Mutations in a nanobody designed against a Streptomyces carrier domain protein

The starting design was a 122-residue nanobody modelled against a carrier domain-containing protein from Streptomyces, whose sequence here may be just one domain. All structures and binding outcomes below are computed predictions, and none comes from an assay. Residues are numbered sequentially along each chain, without an antibody numbering scheme.

Target: MTVHQEPRSDTERLVAEIWQEVLGIDGVGAHDNFFELGGHSLLATQVANKIDLLTDVQIDLKFFFRNPTVADLARHLLDLLREES

Starting nanobody: QVQLQESGGGLVQPGGSLRLSCSASGSDFTFDIMGWYRQALGKQRELVANIDDDGYALYIDSVKGRFTISRDNAKNMVYLQMNSLKPEDTAVYFCNAVRQPPDRPDLGDDYWGQGTQVTVSS

Here is the predicted structure of the unmutated complex.
């Protein structure tokens, strides 16, 4: 059973806000699964493109599909941002 | 041009099984992700299962243990074995494939089949 958690970092909040916009919902938590919230492949592409627009980092869709939570995606995004430096 | 074609749908009694197949034609590449979605009457399309080109599969909770996704990269085929079918599984099932070109990931796109009806009814 996944425990609902509020986003805890700036990166998690960013990812959750993008999901809320793309999925048309409120209250996305850190451990929510994108596909259980009604996401699908076109919407995942839109999320990745919005992250790219805002951060100049392109998320690998295979990673996203394998790790479909806000927390996992936010961790990955933060790791990639550190590698760009 | 990429075309996806589903087959294997039909009418089955509760507890029965069906195997869906989807062939992809018109591509000279392997898709990064292939999968199955479904749409019941009056509902939004939802993921059922995805599988990437390394064979890693992900399922929604309601089908875990009952459905198995697999793929054959050489033939550009994806399959969904559906066991222990329930009336709640009644829907049109759509094949989906995703490509994210490694040199232009911003040009990623997805492709959809026309759908195959699965009806689980006594």

The nanobody lay across a largely helical face of the target. Its CDR2 residues Asp52, Asp53 and Asp54 formed salt bridges with target Lys62 and Arg66, while Ile33 of CDR1 rested on target Leu61, Lys62 and Phe65. In CDR3, Asn96 and Asp110 hydrogen-bonded to target Ser41, and Gln100 to the backbone of target Ile59 and Leu61. Framework residues Tyr37 and Leu47 met target His40 and Phe35, respectively. The starting design served as the first running best.

Trial 1, L58I in CDR2, left computed binding about the same. The binder's Leu58 had leaned on target Pro68, whereas isoleucine leaned on target Arg66. Moving the side chain's branch point apparently traded one modest contact for another.

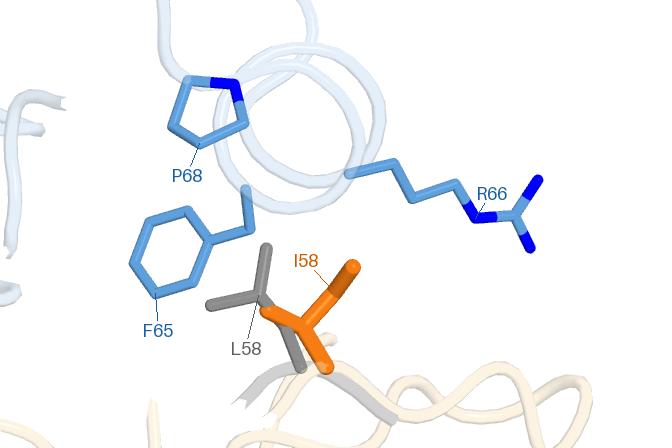
L58I near target Phe65, Arg66 and Pro68, with the old side chain gray, the new one orange and the target's residues blue. Only one of the repeated predictions is pictured each time, with dashes for its possible hydrogen bonds; the discussion ignores those that don't recur across predictions.

Trial 2 paired Y56Q/L58S, with no clear predicted gain or loss. In CDR2, Gln56 lay against target Arg66 as the tyrosine had, while Ser58 gave up target Pro68 and only grazed Phe65. Neither the aromatic ring nor the leucine seemed essential in this setting.

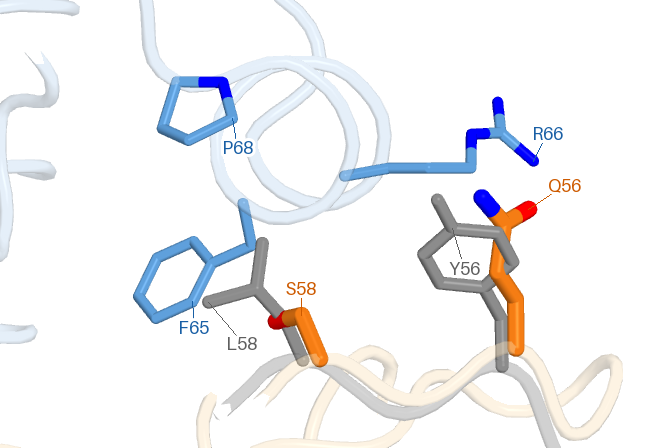
L58S and Y56Q beside target Phe65, Arg66 and Pro68.

Trial 3, D32W/Y56F/G108E/D110T, was predicted to bind worse. The binder's Asp32 and Tyr56 had touched target Lys62 and Arg66, Gly108 had skimmed Thr45, and Asp110 had hydrogen-bonded to Ser41 and the Leu42 backbone. The variant could not be placed reliably, so its contacts are unknown and no single mutation can be blamed.

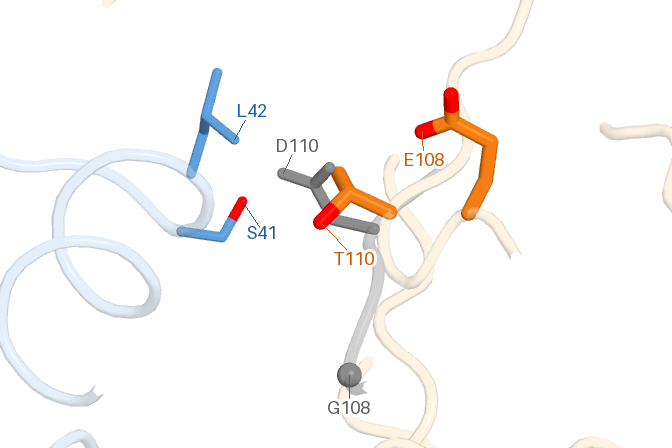
D110T and G108E, shown with target Ser41 and Leu42.

With D53E/N96F in trial 4, computed binding went down. The binder's Asp53 had formed a salt bridge with target Lys62, and Asn96 a hydrogen bond with Ser41. Glutamate keeps the charge at greater length, but phenylalanine cannot replace that hydrogen bond. This may have mattered, although the pose was too uncertain to tell.

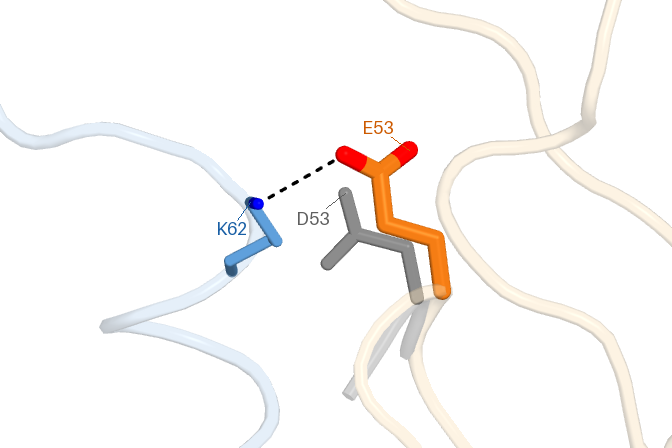
D53E and target Lys62.

Trial 5 made Y56F alone and was predicted to bind about as well as the running best. Phenylalanine covered target Arg66 just as tyrosine had, suggesting that the hydroxyl contributed little.

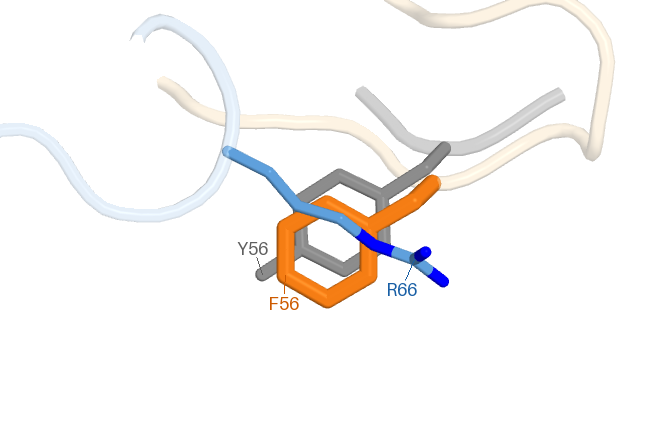
Y56F next to target Arg66.

In trial 6, D110V in CDR3 brought a predicted gain and became the running best. Valine gave up the aspartate's hydrogen bonds to target Ser41 and the Leu42 backbone but stayed in contact with both residues. The binder's Tyr37 gained a hydrogen bond to Ser41, while its Asp106 came near the like-charged target Asp52. Burying a carboxylate costs favorable interactions with water, so a compact nonpolar side chain probably sat more comfortably beside Leu42.

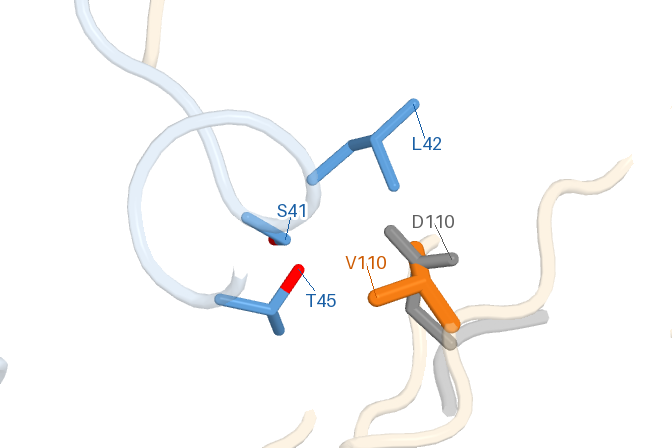
D110V among target Ser41, Leu42 and Thr45.

Trial 7 added P105F to the Val110 design, and computed binding hardly moved. The CDR3 proline had touched target Gln58, but phenylalanine found no lasting partner. The binder's Arg104 instead reached Gln58 and formed salt bridges with target Asp52 and Asp56. Binder Asp106 no longer sat by target Asp52, and Tyr37 lost its new bond to target Ser41. These changes may have cancelled out.

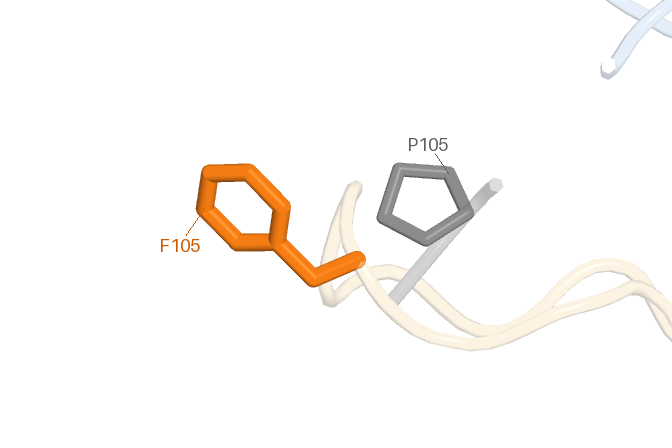
P105F, with the old binder laid onto the new pose and no target residue close enough to draw.

Trial 8, D32N/D52I/Y56N/P105Y, was predicted to bind more weakly. The binder's Asn32 and Asn56 kept their contacts with target Lys62 and Arg66, but Tyr105 had no stable partner. Ile52 touched Arg66 without the former salt bridge, and the unmutated binder Asp54 lost its bridges to Lys62 and Arg66. Weaker polar pairing with this basic patch is a plausible cause, though no mutation was isolated.

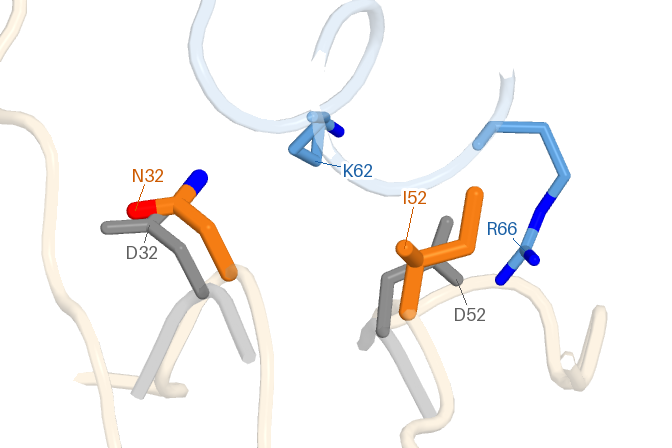
D52I and D32N facing target Lys62 and Arg66.

L58N, in trial 9, made no appreciable difference to computed binding. Asparagine exchanged the leucine's contact with target Pro68 for a hydrogen bond to the backbone of Phe65. This position appeared to tolerate polar and nonpolar side chains alike.

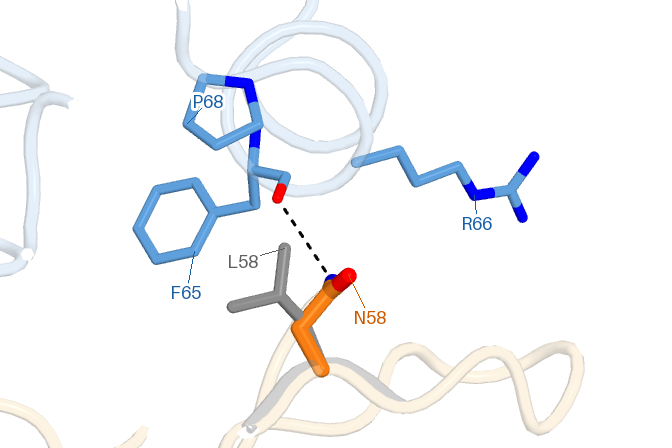
L58N with target Phe65, Arg66 and Pro68.

Trial 10 combined V98L/Q100Y in CDR3 and produced a large predicted loss. The binder's Val98 had lightly touched target Ser41, Leu61 and Phe65, while Gln100 had hydrogen-bonded to the backbone of Ile59 and Leu61. No dependable pose emerged. Both replacements were bulkier and tyrosine lacks the glutamine's amide, so crowding or lost hydrogen bonds could have been responsible.

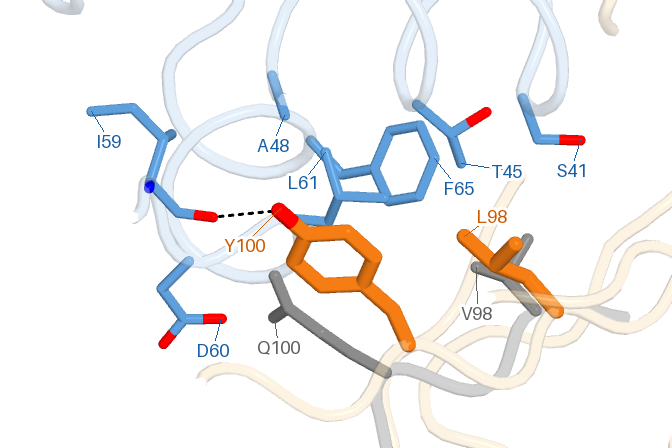
Q100Y and V98L amid target Ser41, Thr45, Ala48, Ile59, Asp60, Leu61 and Phe65.

Trial 11, D32Q/L58M, was predicted to bind better and became the running best. The binder's Gln32 only brushed target Lys62, and Met58 left Pro68 for a faint contact with Phe65, which hardly explains the gain. More changed in CDR3, where Arg104 formed a salt bridge with target Asp52 and lay along Gln58, and Gln100 traded its backbone hydrogen bonds for one to target Asp60. Binder Tyr37 lost its added bond to target Ser41. The resettled loop may have helped, but neither mutation can be credited alone.

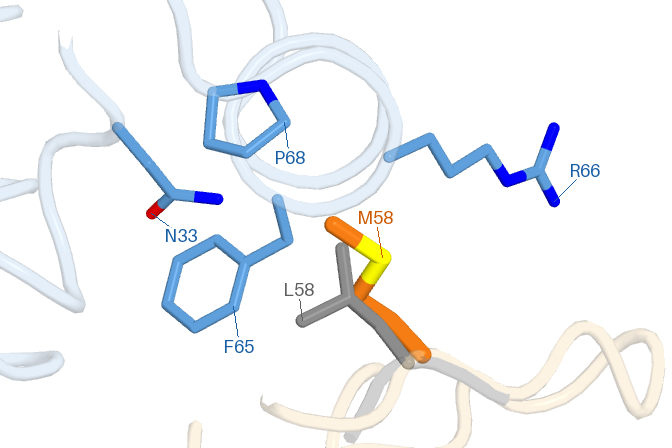
L58M near target Asn33, Phe65, Arg66 and Pro68.

Trial 12 introduced G108N into the design now carrying Gln32, Met58 and Val110, and computed binding went down sharply. Asparagine pressed against target Thr45 and Leu61, which the glycine had only skimmed. Although binder Gln32 drew closer to target Lys62, Gln100 lost Leu61, and Arg104 lost its hold on target Asp52 and Gln58. CDR3 probably needed glycine's small size or backbone freedom here, and the added contact came at its neighbors' expense.

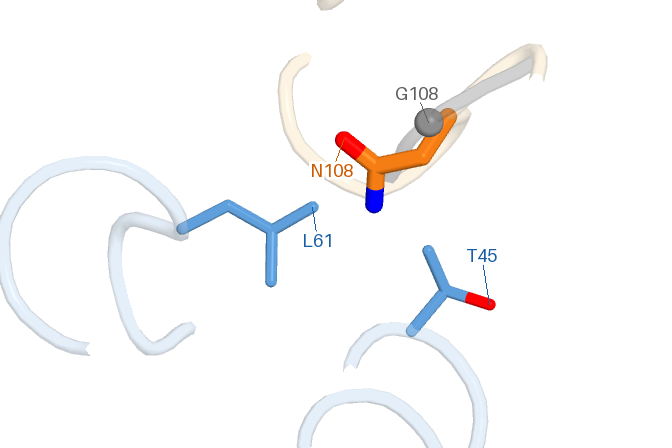
G108N against target Thr45 and Leu61.

Trial 13, Q32H/Y56A, was predicted to bind much more weakly. The binder's His32 lost the glutamine's light contact with target Lys62, while Ala56 still touched Arg66. A methyl group can cover much less of an arginine than tyrosine or glutamine can, but the contacts do not account well for so large a loss.

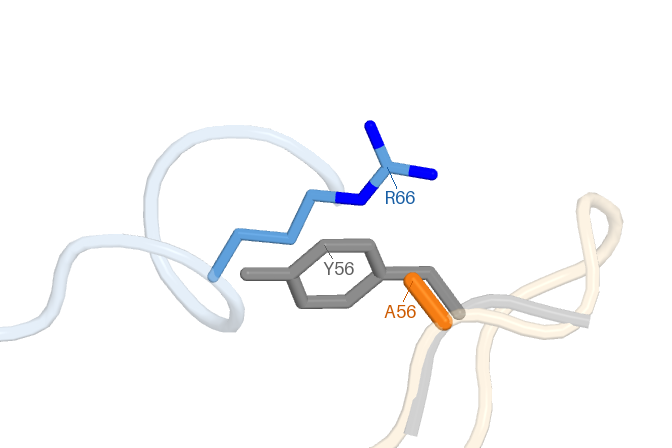
Y56A beside target Arg66.

Y56E/P105T, in trial 14, gave a large predicted loss. The binder's Glu56 lay against target Arg66 without forming a salt bridge. In the running best, Pro105 now rested on target Asp60 and shared a backbone hydrogen bond with Leu61, and threonine kept neither. Among other shifts, binder Gln100 swapped target Asp60 for the Ile59 backbone, and binder Asn50 lost target Phe65. Proline may have been bracing this arrangement of CDR3, though Glu56 could share the blame.

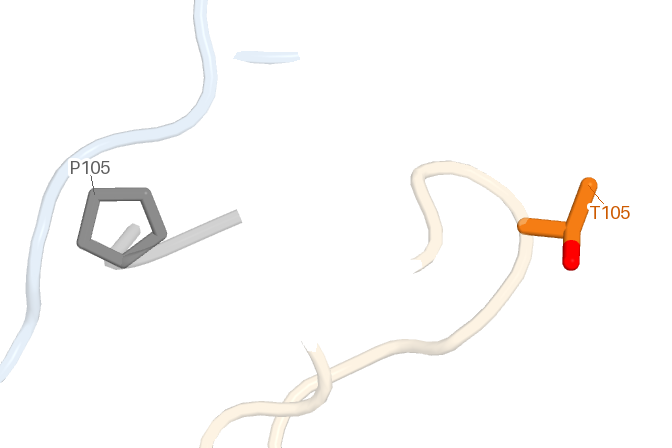
P105T, with the old binder overlaid on the new pose and no target residue near enough to show.

In trial 15, Y56F/D103E/P105A/D106E was predicted to bind worse. The binder's Phe56 stayed on target Arg66, but none of the new CDR3 residues held a lasting contact, where the old ones had met target Gln58, Asp60 and Leu61. Binder Gln100 left target Asp60 for its earlier backbone partners. Since Y56F alone had been neutral in the starting design, the CDR3 mutations were the likelier cause.

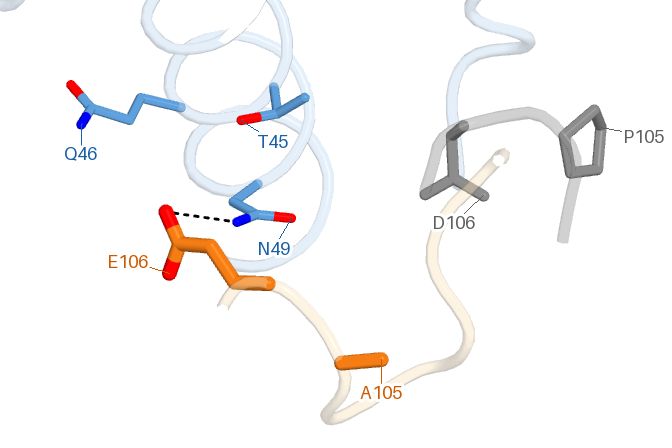
D106E and P105A with target Thr45, Gln46 and Asn49, the old binder laid onto the new pose.

Trial 16 made T30I/Q32D/D52Q/A57I, and computed binding went up, making it the running best. The binder's restored Asp32 formed a salt bridge with target Lys62. Gln52 replaced a salt bridge to target Arg66 with hydrogen bonds to that residue and the Lys62 backbone, while Ile30 and Ile57 stayed clear of the target. Binder Trp112 and Gln100 picked up target His40 and Lys62, respectively, while binder Asp54 lost Lys62, Ile33 lost Leu61 and Asn50 lost Phe65. Glutamine can both donate and accept hydrogen bonds, which may suit this site, but the gain belongs to the combination.

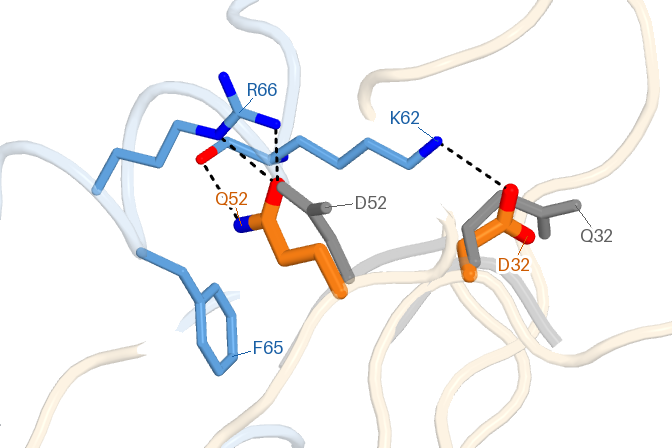
D52Q and Q32D around target Lys62, Phe65 and Arg66.

Trial 17 put Y56W into that design and left computed binding essentially unchanged. Tryptophan lay on target Arg66 as tyrosine had, and the binder's Ile33 and Asn50 regained target Leu61 and Phe65. The larger ring fitted but offered no evident advantage.

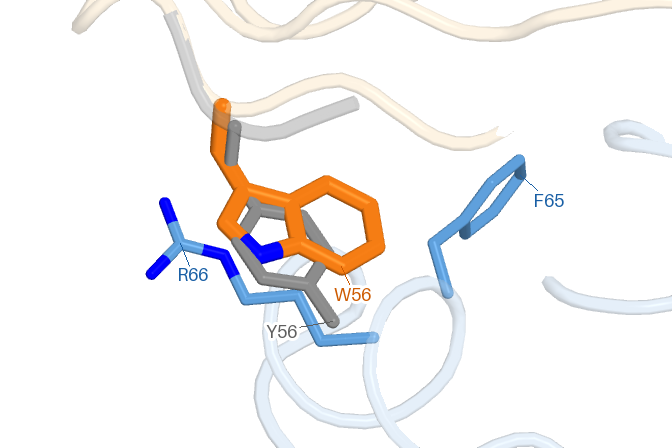
Y56W alongside target Phe65 and Arg66.

Trial 18, D32E/V110L, resulted in a predicted loss. The binder's Glu32 touched target Lys62 but lacked the salt bridge. Leu110 remained on target Ser41 and Leu42, while nearby binder Trp112 lost target His40. New hydrogen bonds involving binder Tyr56 and target Arg66, and binder Asp61 and target Glu36, did not compensate. Either longer side chain may have disturbed the fit.

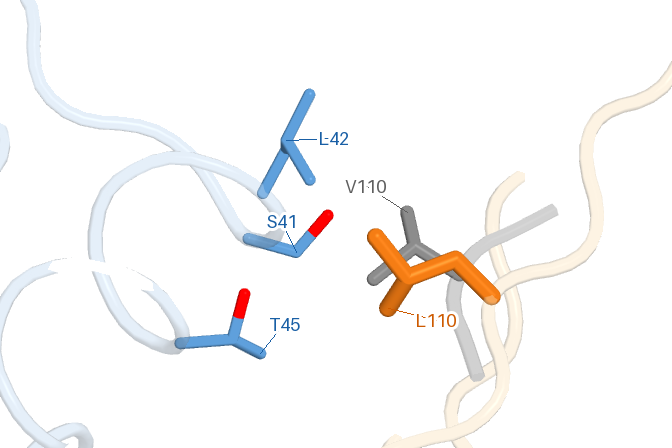
V110L by target Ser41, Leu42 and Thr45.

Trial 19, D54E/Y56R, was predicted to bind far worse. The binder's Asp54 had formed a salt bridge with target Arg66, and Tyr56 had lain against the same residue. An arginine facing Arg66 could repel it, and glutamate might overshoot the bridge, but the modelled pose was too unreliable to confirm either idea.

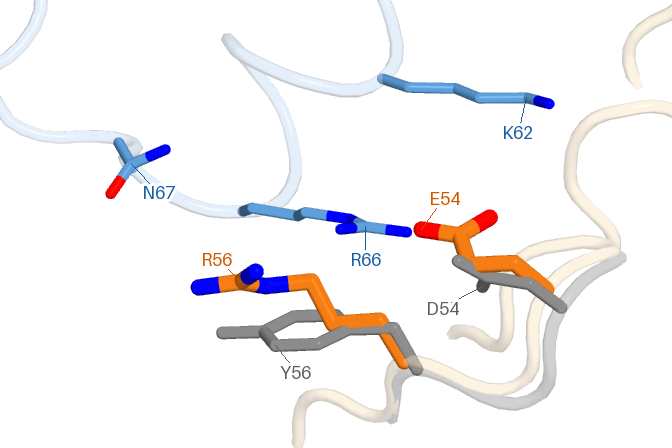
D54E and Y56R with target Lys62, Arg66 and Asn67, the variant laid onto the earlier design's pose.

The best design overall came from trial 16 and differed from the start by T30I/D52Q/A57I/L58M/D110V, position 32 having returned to aspartate. It was predicted to bind far more tightly than the starting design, with a confidently modelled interface in which its Met58 now rested on target Phe35.

Final nanobody: QVQLQESGGGLVQPGGSLRLSCSASGSDFIFDIMGWYRQALGKQRELVANIQDDGYIMYIDSVKGRFTISRDNAKNMVYLQMNSLKPEDTAVYFCNAVRQPPDRPDLGDVYWGQGTQVTVSS

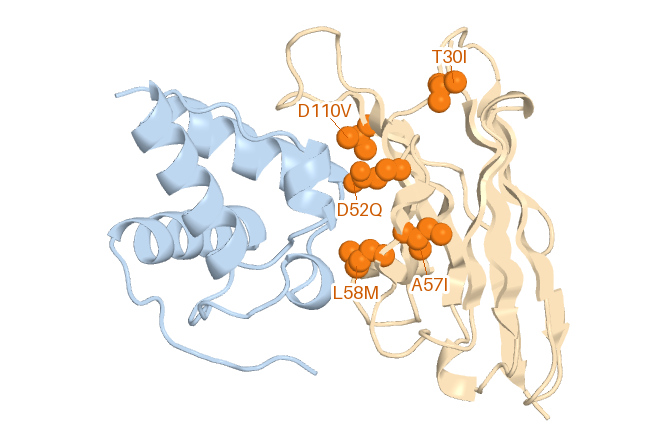
The whole final complex, with the target pale blue, the binder pale orange and side chains that differ from the start as orange spheres.

For this target, the predictions favor meeting Lys62 and Arg66 with short acidic side chains at binder positions 32, 53 and 54 and a hydrogen-bonding residue such as glutamine at 52. At target Ser41 and Leu42 they favor valine at binder position 110, the only mutation to give a predicted gain by itself, with binder Tyr37 and Asn96 supplying hydrogen bonds. Binder Ile33, Leu47, Met58 and Trp112 provided nonpolar cover for target Phe65, Phe35 and His40. In CDR3, the predictions favor keeping Gln100, Arg104 and Pro105 to engage target Asp52, Gln58, Asp60 and Leu61, with glycine at binder position 108.

Binder position 58 accepted varied side chains, and 56 accepted aromatic rings or glutamine. The predictions argue most directly against replacing the binder's Gly108 with a larger residue such as asparagine. Less firmly, because the mutations came in groups, they argue against added bulk at binder positions 98, 100 and 110, longer acids at 32, 53 and 54, a nonpolar residue at 52 or 96, and alanine or a charged side chain at 56.